# Mutating a minibinder against ribonuclease 3

The surface this binder covered on ribonuclease 3 from Alphaproteobacteria was a stretch of helices and loops, with exposed hydrophobic side chains among charged ones. The binder was a 71-residue miniprotein. Every structure and binding outcome described here came from computation, and none from experiment.

Target sequence: MSQEIETIIGYRFSDRDLLRAALTHASSAGRERRAGRGQSKSATGNNQRLEFLGDRVLGLIIAEILLSQYPKASEGALTSRSQVLVSTVTLAEIATELNLGRWLVTDGSLTSGSAQFSHKMQADLCEALIGAIYTDGGIEAARRFILSHWEKRVAAMADPPRDPKMALQEWALERGMDLPSYTVLETQGPAHAPLFRIRVKVGSERPATAEGSSKRRAEQAAAQKLIDHLTEAANQKAKNA

Starting binder: MIKVRFRFKLDEGIDYDKFLKILKLAQKVYGFSIVKLSPSEVEIEFNYPPEKFGYVEYAARRLRRIFLKNR

Co-folded model of the target and the binder:
């Protein structure tokens, strides 16, 4: 059991009781107390305290990673990204990818025939594991575990490529306007090398026109012209105020 | 797939019909689902694959601005 899971998670425990505790759901604490009167391990024999610790360790390490990998991001952007990365959904996905639920010890309810674990149980298990790794191997062990299993998700936090059509849509939405409209004014050239001329309009603003070798390219060029104009006009207004 | 929810309280006395129009336009742009909608709140949900975390964070940031300006 422990050697297989340790290979999957990429960490070998010095104190194997920590691993066992991380994998023990709180529901089994009641059985332990009734079976072993006077034994003081019941408060530390399940994953609740390790989950508490793991939550804080994850938050710290994710903040460090985000600061390092997104040095120009605002505090608001860092906060938003952190919330996604430490969410119950994210933790449950990682727990599922690592098959942690296979090793979970519960009260063994006989009424349950389902192999399904709630997202909450999966997330708690993942946090408890992080808490256990930190307790056993320190901050660097926890950092290595988190880096290796969050890597793609952290990279996916990058802003999408800039898209002038999207920028113009957002400009309109922020002002309570209808979305930009595009009109093909003209199609020129031979069929194998067409040239499209397209106009974009938003609200009562001065329209922009552009040309391109495809409708998509012409639309993007027109949107870029309009968003540049709107941005430049806003900057001039701010300076004159 | 990743499900992320965002909840926004609506100010008493807003132009609810105008807000609903903007909400539907924003839905076309960002592709979220509406989970709860009442005169006092809206809750939206993104359901995206893990490689689109950046899109979800970006969309949430922009939607926060859009809804604040139209409340």

At the start, the binder's first helix set V29 against target M166, Q169, L173 and L179. Its second helix reached from F53, beside target V84 and M157, to basic residues facing target D159, E170 and E174. Each variant was built on the incumbent, the best design so far, and its mutations were carried forward only if it won.

## Variant 1: I2L and V4K

The I2L, V4K form of the binder was predicted to grip the target more tightly. Both positions lay on the first strand. Isoleucine 2 had rested on target V89 and E93, whereas leucine, which branches farther from the backbone, met the hydrophobic V84. K4 grazed target S80, where valine had made no lasting contact.

Nearby, binder F53 traded target R153 for R81, and binder E57 stopped packing against S80 and R81. Neither mutation could be credited alone, and both entered the new incumbent.

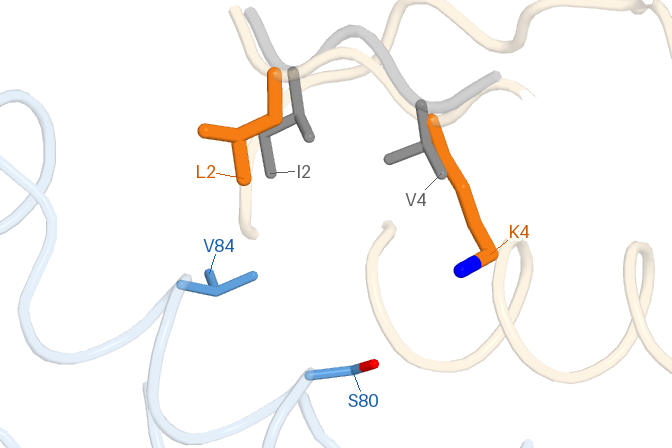
I2L and V4K near target S80 and V84, with the old binder laid onto the new pose, old side chains in gray, new ones in orange and target residues in blue. Each close-up shows one of several predicted models, with close polar atoms joined by dashes; only those that persist from model to model count as bonds in the text.

## Variant 2: G13N and L20V

Our model suggested that G13N with L20V made little difference to recognition of the target. Neither loop position 13 nor first-helix position 20 steadily touched the target before or after, which probably explained the tolerance. The incumbent stayed.

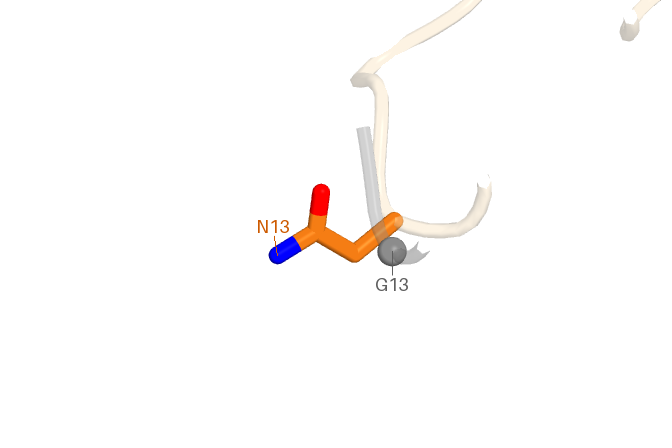
G13N, with no target residue near enough to draw.

## Variant 3: Y30L and Y55G

With Y30L and Y55G, predicted binding suffered badly, and the binder could not be placed reliably. Y30, on the first helix, had packed against target M166 and E170 and hydrogen-bonded to E170, which a leucine side chain cannot do. Y55 had only brushed target P160 and M166, but glycine there may have loosened the second helix.

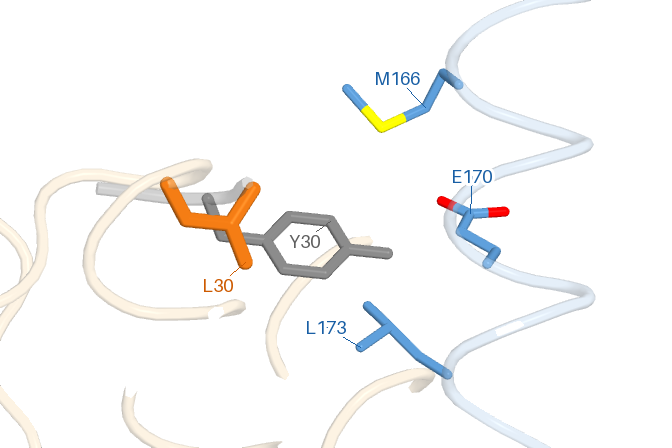
Y30L laid onto the earlier pose, beside target M166, E170 and L173.

## Variant 4: L25I and R65F

Introducing L25I and R65F was predicted to lower binding sharply. On the first helix, I25 kept leucine's contact with target L179 and added L173. On the second, F65 still lay against target E174 but could not replace arginine's salt bridge. The backbone hydrogen bond from binder G54 to target A156 also disappeared. The added packing apparently did not repay these polar losses.

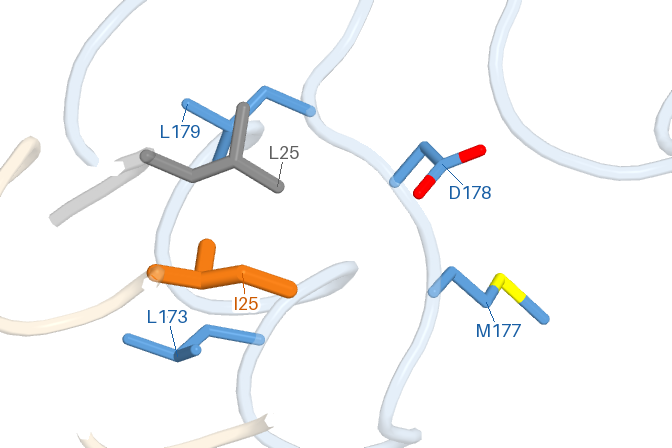
L25I among target L173, M177, D178 and L179.

## Variant 5: A26F and Y48W

The A26F, Y48W form was expected to hold the target far less tightly. No dependable pose emerged. First-helix A26 had just reached target L173, so a phenyl ring may have been too large for the gap. Y48, on the third strand, had no steady target contact, although tryptophan could have disturbed the fold.

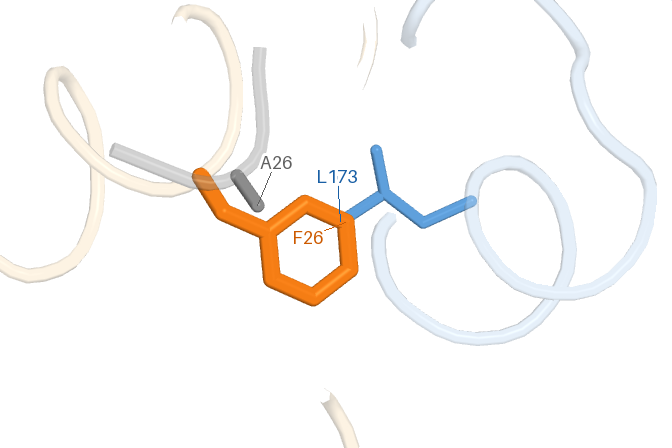
A26F laid onto the earlier pose, beside target L173.

## Variant 6: K21Q and E57K

Our model suggested that K21Q with E57K hindered recognition. Neutral glutamine lost the salt bridge between first-helix K21 and target D178. On the second helix, E57 had skimmed target S80, and lysine skimmed S80 and V84. Its positive charge may also have been unwelcome near target R81, which lost its contact with binder F53.

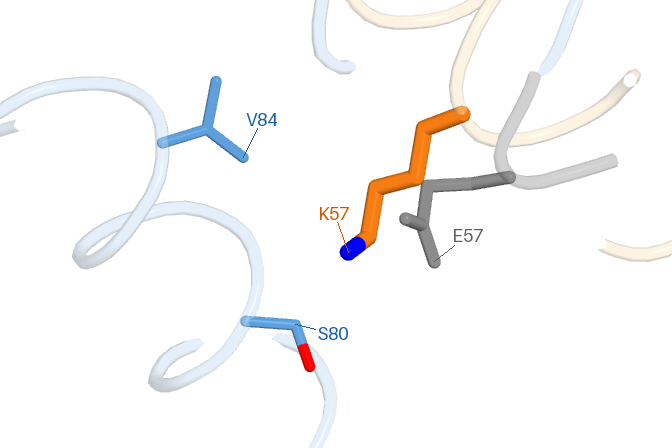
E57K near target S80 and V84.

## Variant 7: A26R and Y58D

In the case of A26R and Y58D, computed binding deteriorated greatly, leaving no trustworthy pose. Second-helix Y58 had lain against target P160 and E170 and hydrogen-bonded to the latter. Aspartate removed the ring and would probably have repelled that glutamate, while arginine again put bulk at position 26.

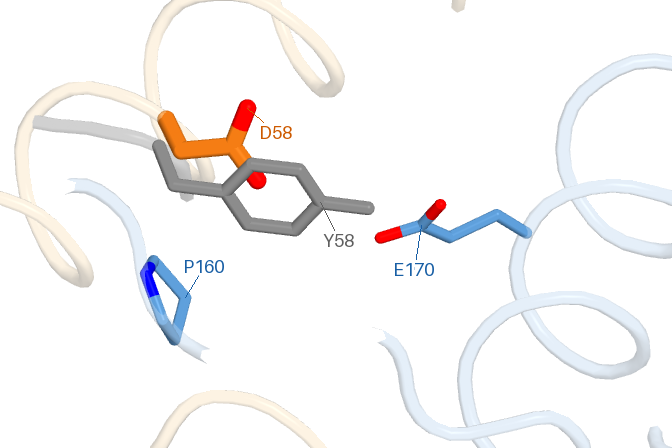
Y58D laid onto the earlier pose, beside target P160 and E170.

## Variant 8: K18H and R62Y

Introducing K18H and R62Y lowered predicted binding steeply. First-helix H18 grazed target G176, as lysine had. Second-helix R62 had packed against target E170, whereas tyrosine contacted E170, L173 and E174, hydrogen-bonding to E174 and the E170 backbone.

These richer contacts did not explain the result. Losses elsewhere may have mattered more: binder K21 lost its salt bridge to D178, I22 left G176, and V29 left L173.

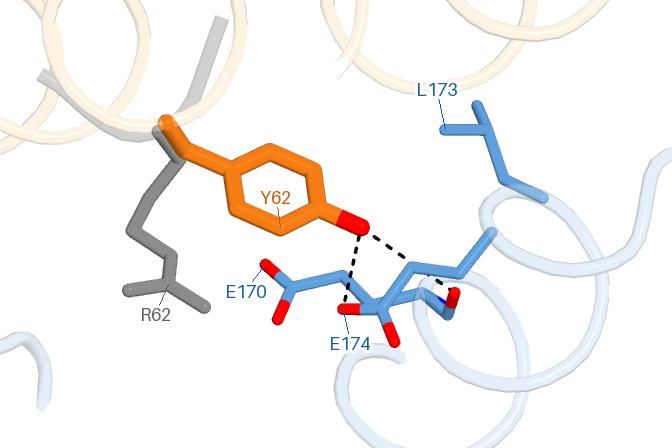
R62Y with target E170, L173 and E174, the old binder laid onto the new pose.

## Variant 9: Y30N and R65Y

The Y30N, R65Y form was modelled as gripping much more weakly, and its position on the target was uncertain. Asparagine was probably too short to reproduce Y30's packing against target M166 and hydrogen bond to E170. Tyrosine at 65 lacked the charge that had paired with target E174.

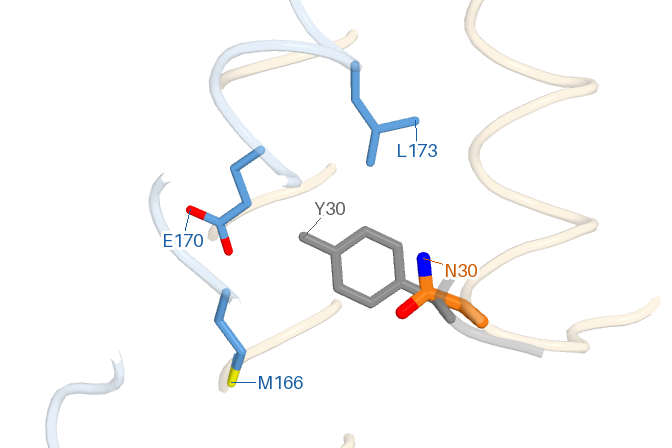
Y30N with target M166, E170 and L173.

## Variant 10: F53E and E57Q

Our model indicated that F53E with E57Q impaired recognition. The F53 ring had covered target S80, R81, V84 and M157, but glutamate met only A156. Q57 exchanged a light touch on target S80 for packing against M157. A charged side chain seemed a poor substitute for the ring on this partly hydrophobic patch.

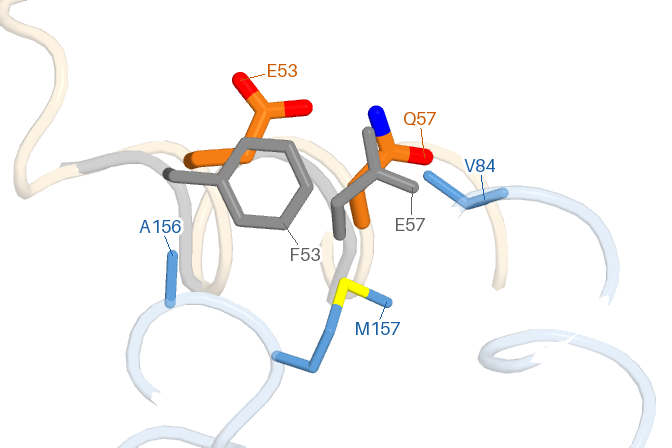
F53E and E57Q near target V84, A156 and M157, the old binder laid onto the new pose.

## Variant 11: V29N and F53N

As for V29N and F53N, predicted binding suffered severely, with no reliable placement. V29 had nestled among target M166, Q169, L173 and L179, and F53 had covered the patch around V84. Burying asparagine costs its hydrogen bonds to water, so each helix plausibly lost a hydrophobic anchor.

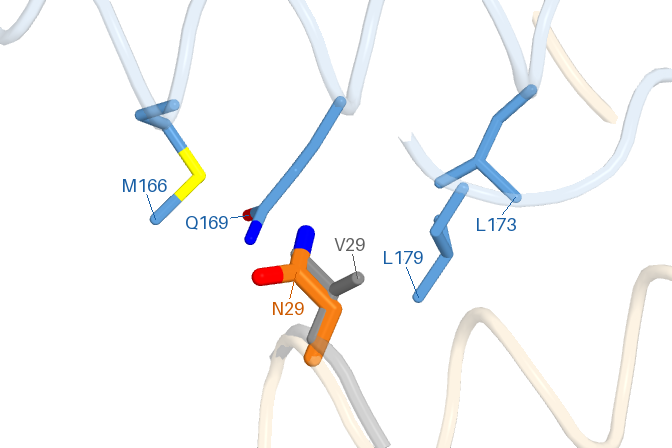
V29N laid onto the earlier pose, among target M166, Q169, L173 and L179.

## Variant 12: A26L and E57Q

Introducing A26L and E57Q was expected to reduce binding greatly. The new contacts could not be trusted. E57 had only brushed target S80, and E57Q had still allowed a pose in variant 10. Suspicion therefore fell on leucine crowding target L173, although A26L was not tested alone.

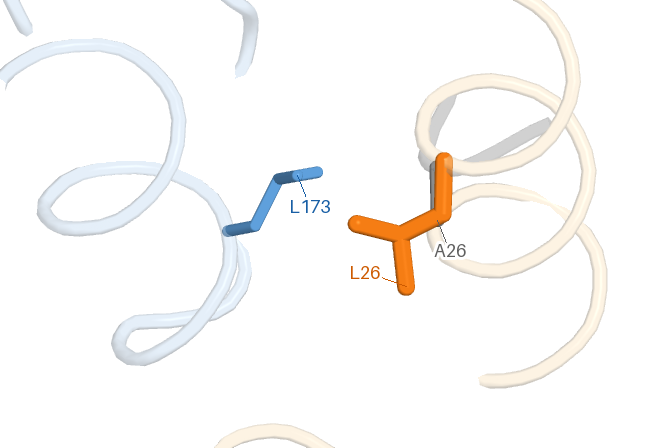
A26L laid onto the earlier pose, beside target L173.

## Variant 13: I22Y and R61K

The I22Y, R61K form had a far weaker predicted grip and no well-defined pose. First-helix I22 had sat against target G176, where tyrosine may not have fitted. Second-helix R61 had formed a salt bridge with target D159; lysine kept the charge but had less reach. Either change could have been responsible.

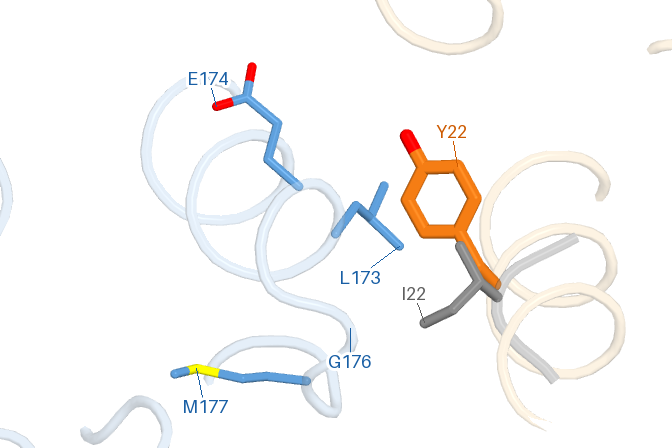
I22Y laid onto the earlier pose, near target L173, E174, G176 and M177.

## Variant 14: V29A and Y30Q

Our model suggested that V29A with Y30Q strongly hindered recognition. The smaller A29 retained target Q169 and L179 but lost M166 and L173. Q30 merely grazed Q169, giving up tyrosine's hold on M166 and E170. Binder Y58 also lost its hydrogen bond and packing with E170, suggesting that the damage spread to the second helix.

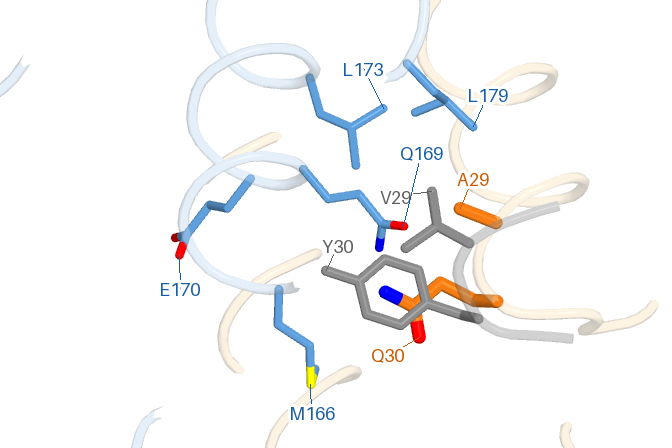
V29A and Y30Q with target M166, Q169, E170, L173 and L179.

## Variant 15: Y30K and R65E

With Y30K and R65E, computed binding fell heavily, and no convincing complex formed. Lysine might have paired with target E170, but it lacked the ring that Y30 had packed there. Glutamate at 65 would likely have turned the attraction to target E174 into repulsion.

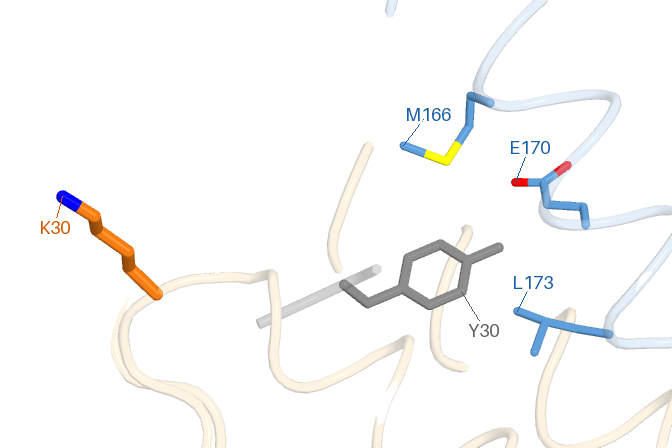
Y30K laid onto the earlier pose, beside target M166, E170 and L173.

## Variant 16: F53R and R65H

Introducing F53R and R65H cut predicted binding drastically. R53 made no lasting contact where phenylalanine had covered the V84 patch, perhaps because target R81 repelled it. Histidine, shorter than arginine and mostly neutral, stayed against target E174 without the salt bridge. Binder G54 also lost its backbone bond to target A156.

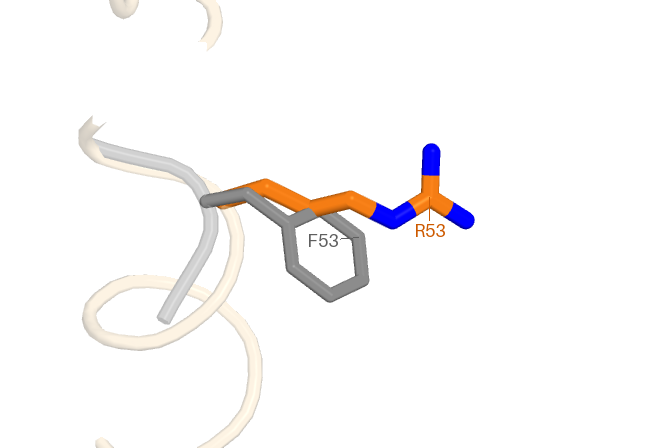
F53R, with the old binder laid onto the new pose and no target residue near enough to draw.

## Variant 17: I22L and P49Y

The I22L, P49Y form was predicted to grip more tightly. Position 22 shifted from target G176 to L173, a natural hydrophobic partner for leucine, and binder A26 settled against L173 too. In the loop before the second helix, P49 had made no steady contact and Y49 only brushed target E93, but neighboring P50 now rested on target V84 and V89.

Better packing at either site could have explained the gain. Both mutations joined the incumbent.

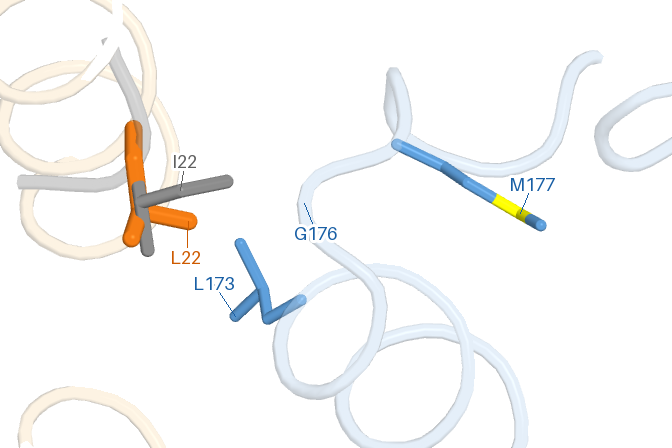
I22L near target L173, G176 and M177.

## Variant 18: I14A and R62M

Our model suggested that I14A with R62M weakened recognition. In the new incumbent, R62 had formed salt bridges with target E170 and E174; methionine preserved only the packing against E170. Binder L2 lost target V84, and P50 lost V84 and V89. Loop position 14 had no steady target contact in either form, though alanine may have loosened the fold.

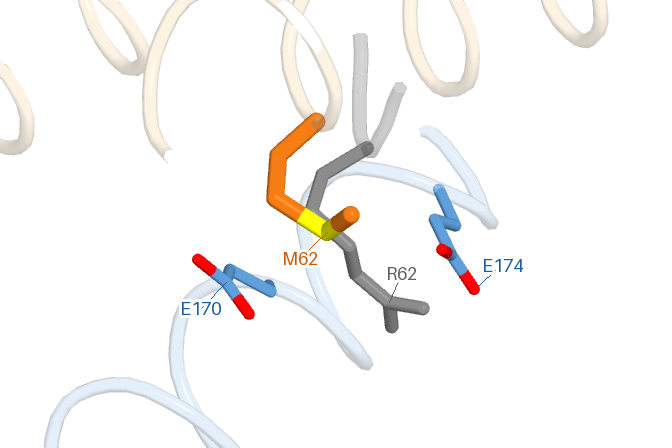
R62M beside target E170 and E174.

## The resulting design

The best design was variant 17, carrying I2L, V4K, I22L and P49Y. It was predicted to bind far better than the start, with a confidently modelled interface.

Final binder: MLKKRFRFKLDEGIDYDKFLKLLKLAQKVYGFSIVKLSPSEVEIEFNYYPEKFGYVEYAARRLRRIFLKNR

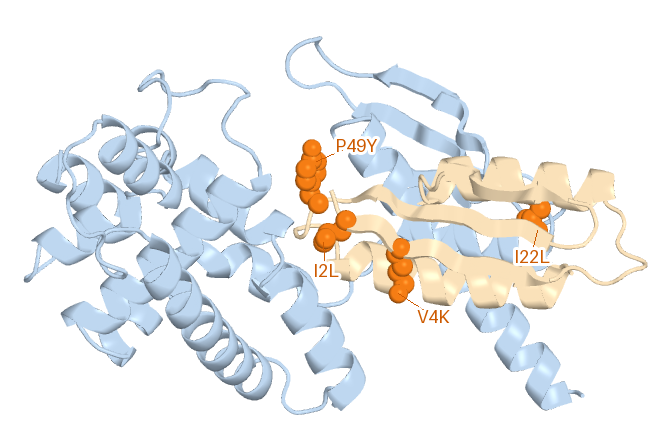
The whole final complex, with the target in pale blue, the binder in pale orange and side chains differing from the start as orange spheres.

## What this target wanted from a binder

Because mutations came in pairs, preferences at single positions remained inferences. The predictions favored hydrophobic cover on two target patches. Around L173 and L179, that meant aliphatic binder residues L22, L25 and V29, with a small alanine at 26. Around V84, it meant L2, P50 and the aromatic F53, beside G54's backbone bond to target A156.

Along the target's acidic stretch, they favored binder tyrosines 30 and 58 hydrogen-bonding to E170, and arginines 61, 62 and 65 pairing with D159, E170 and E174. They argued against bulk at 26, small or polar replacements at 29, polar or charged ones at 53, and giving up those tyrosines or arginines, even when a substitute made more contacts.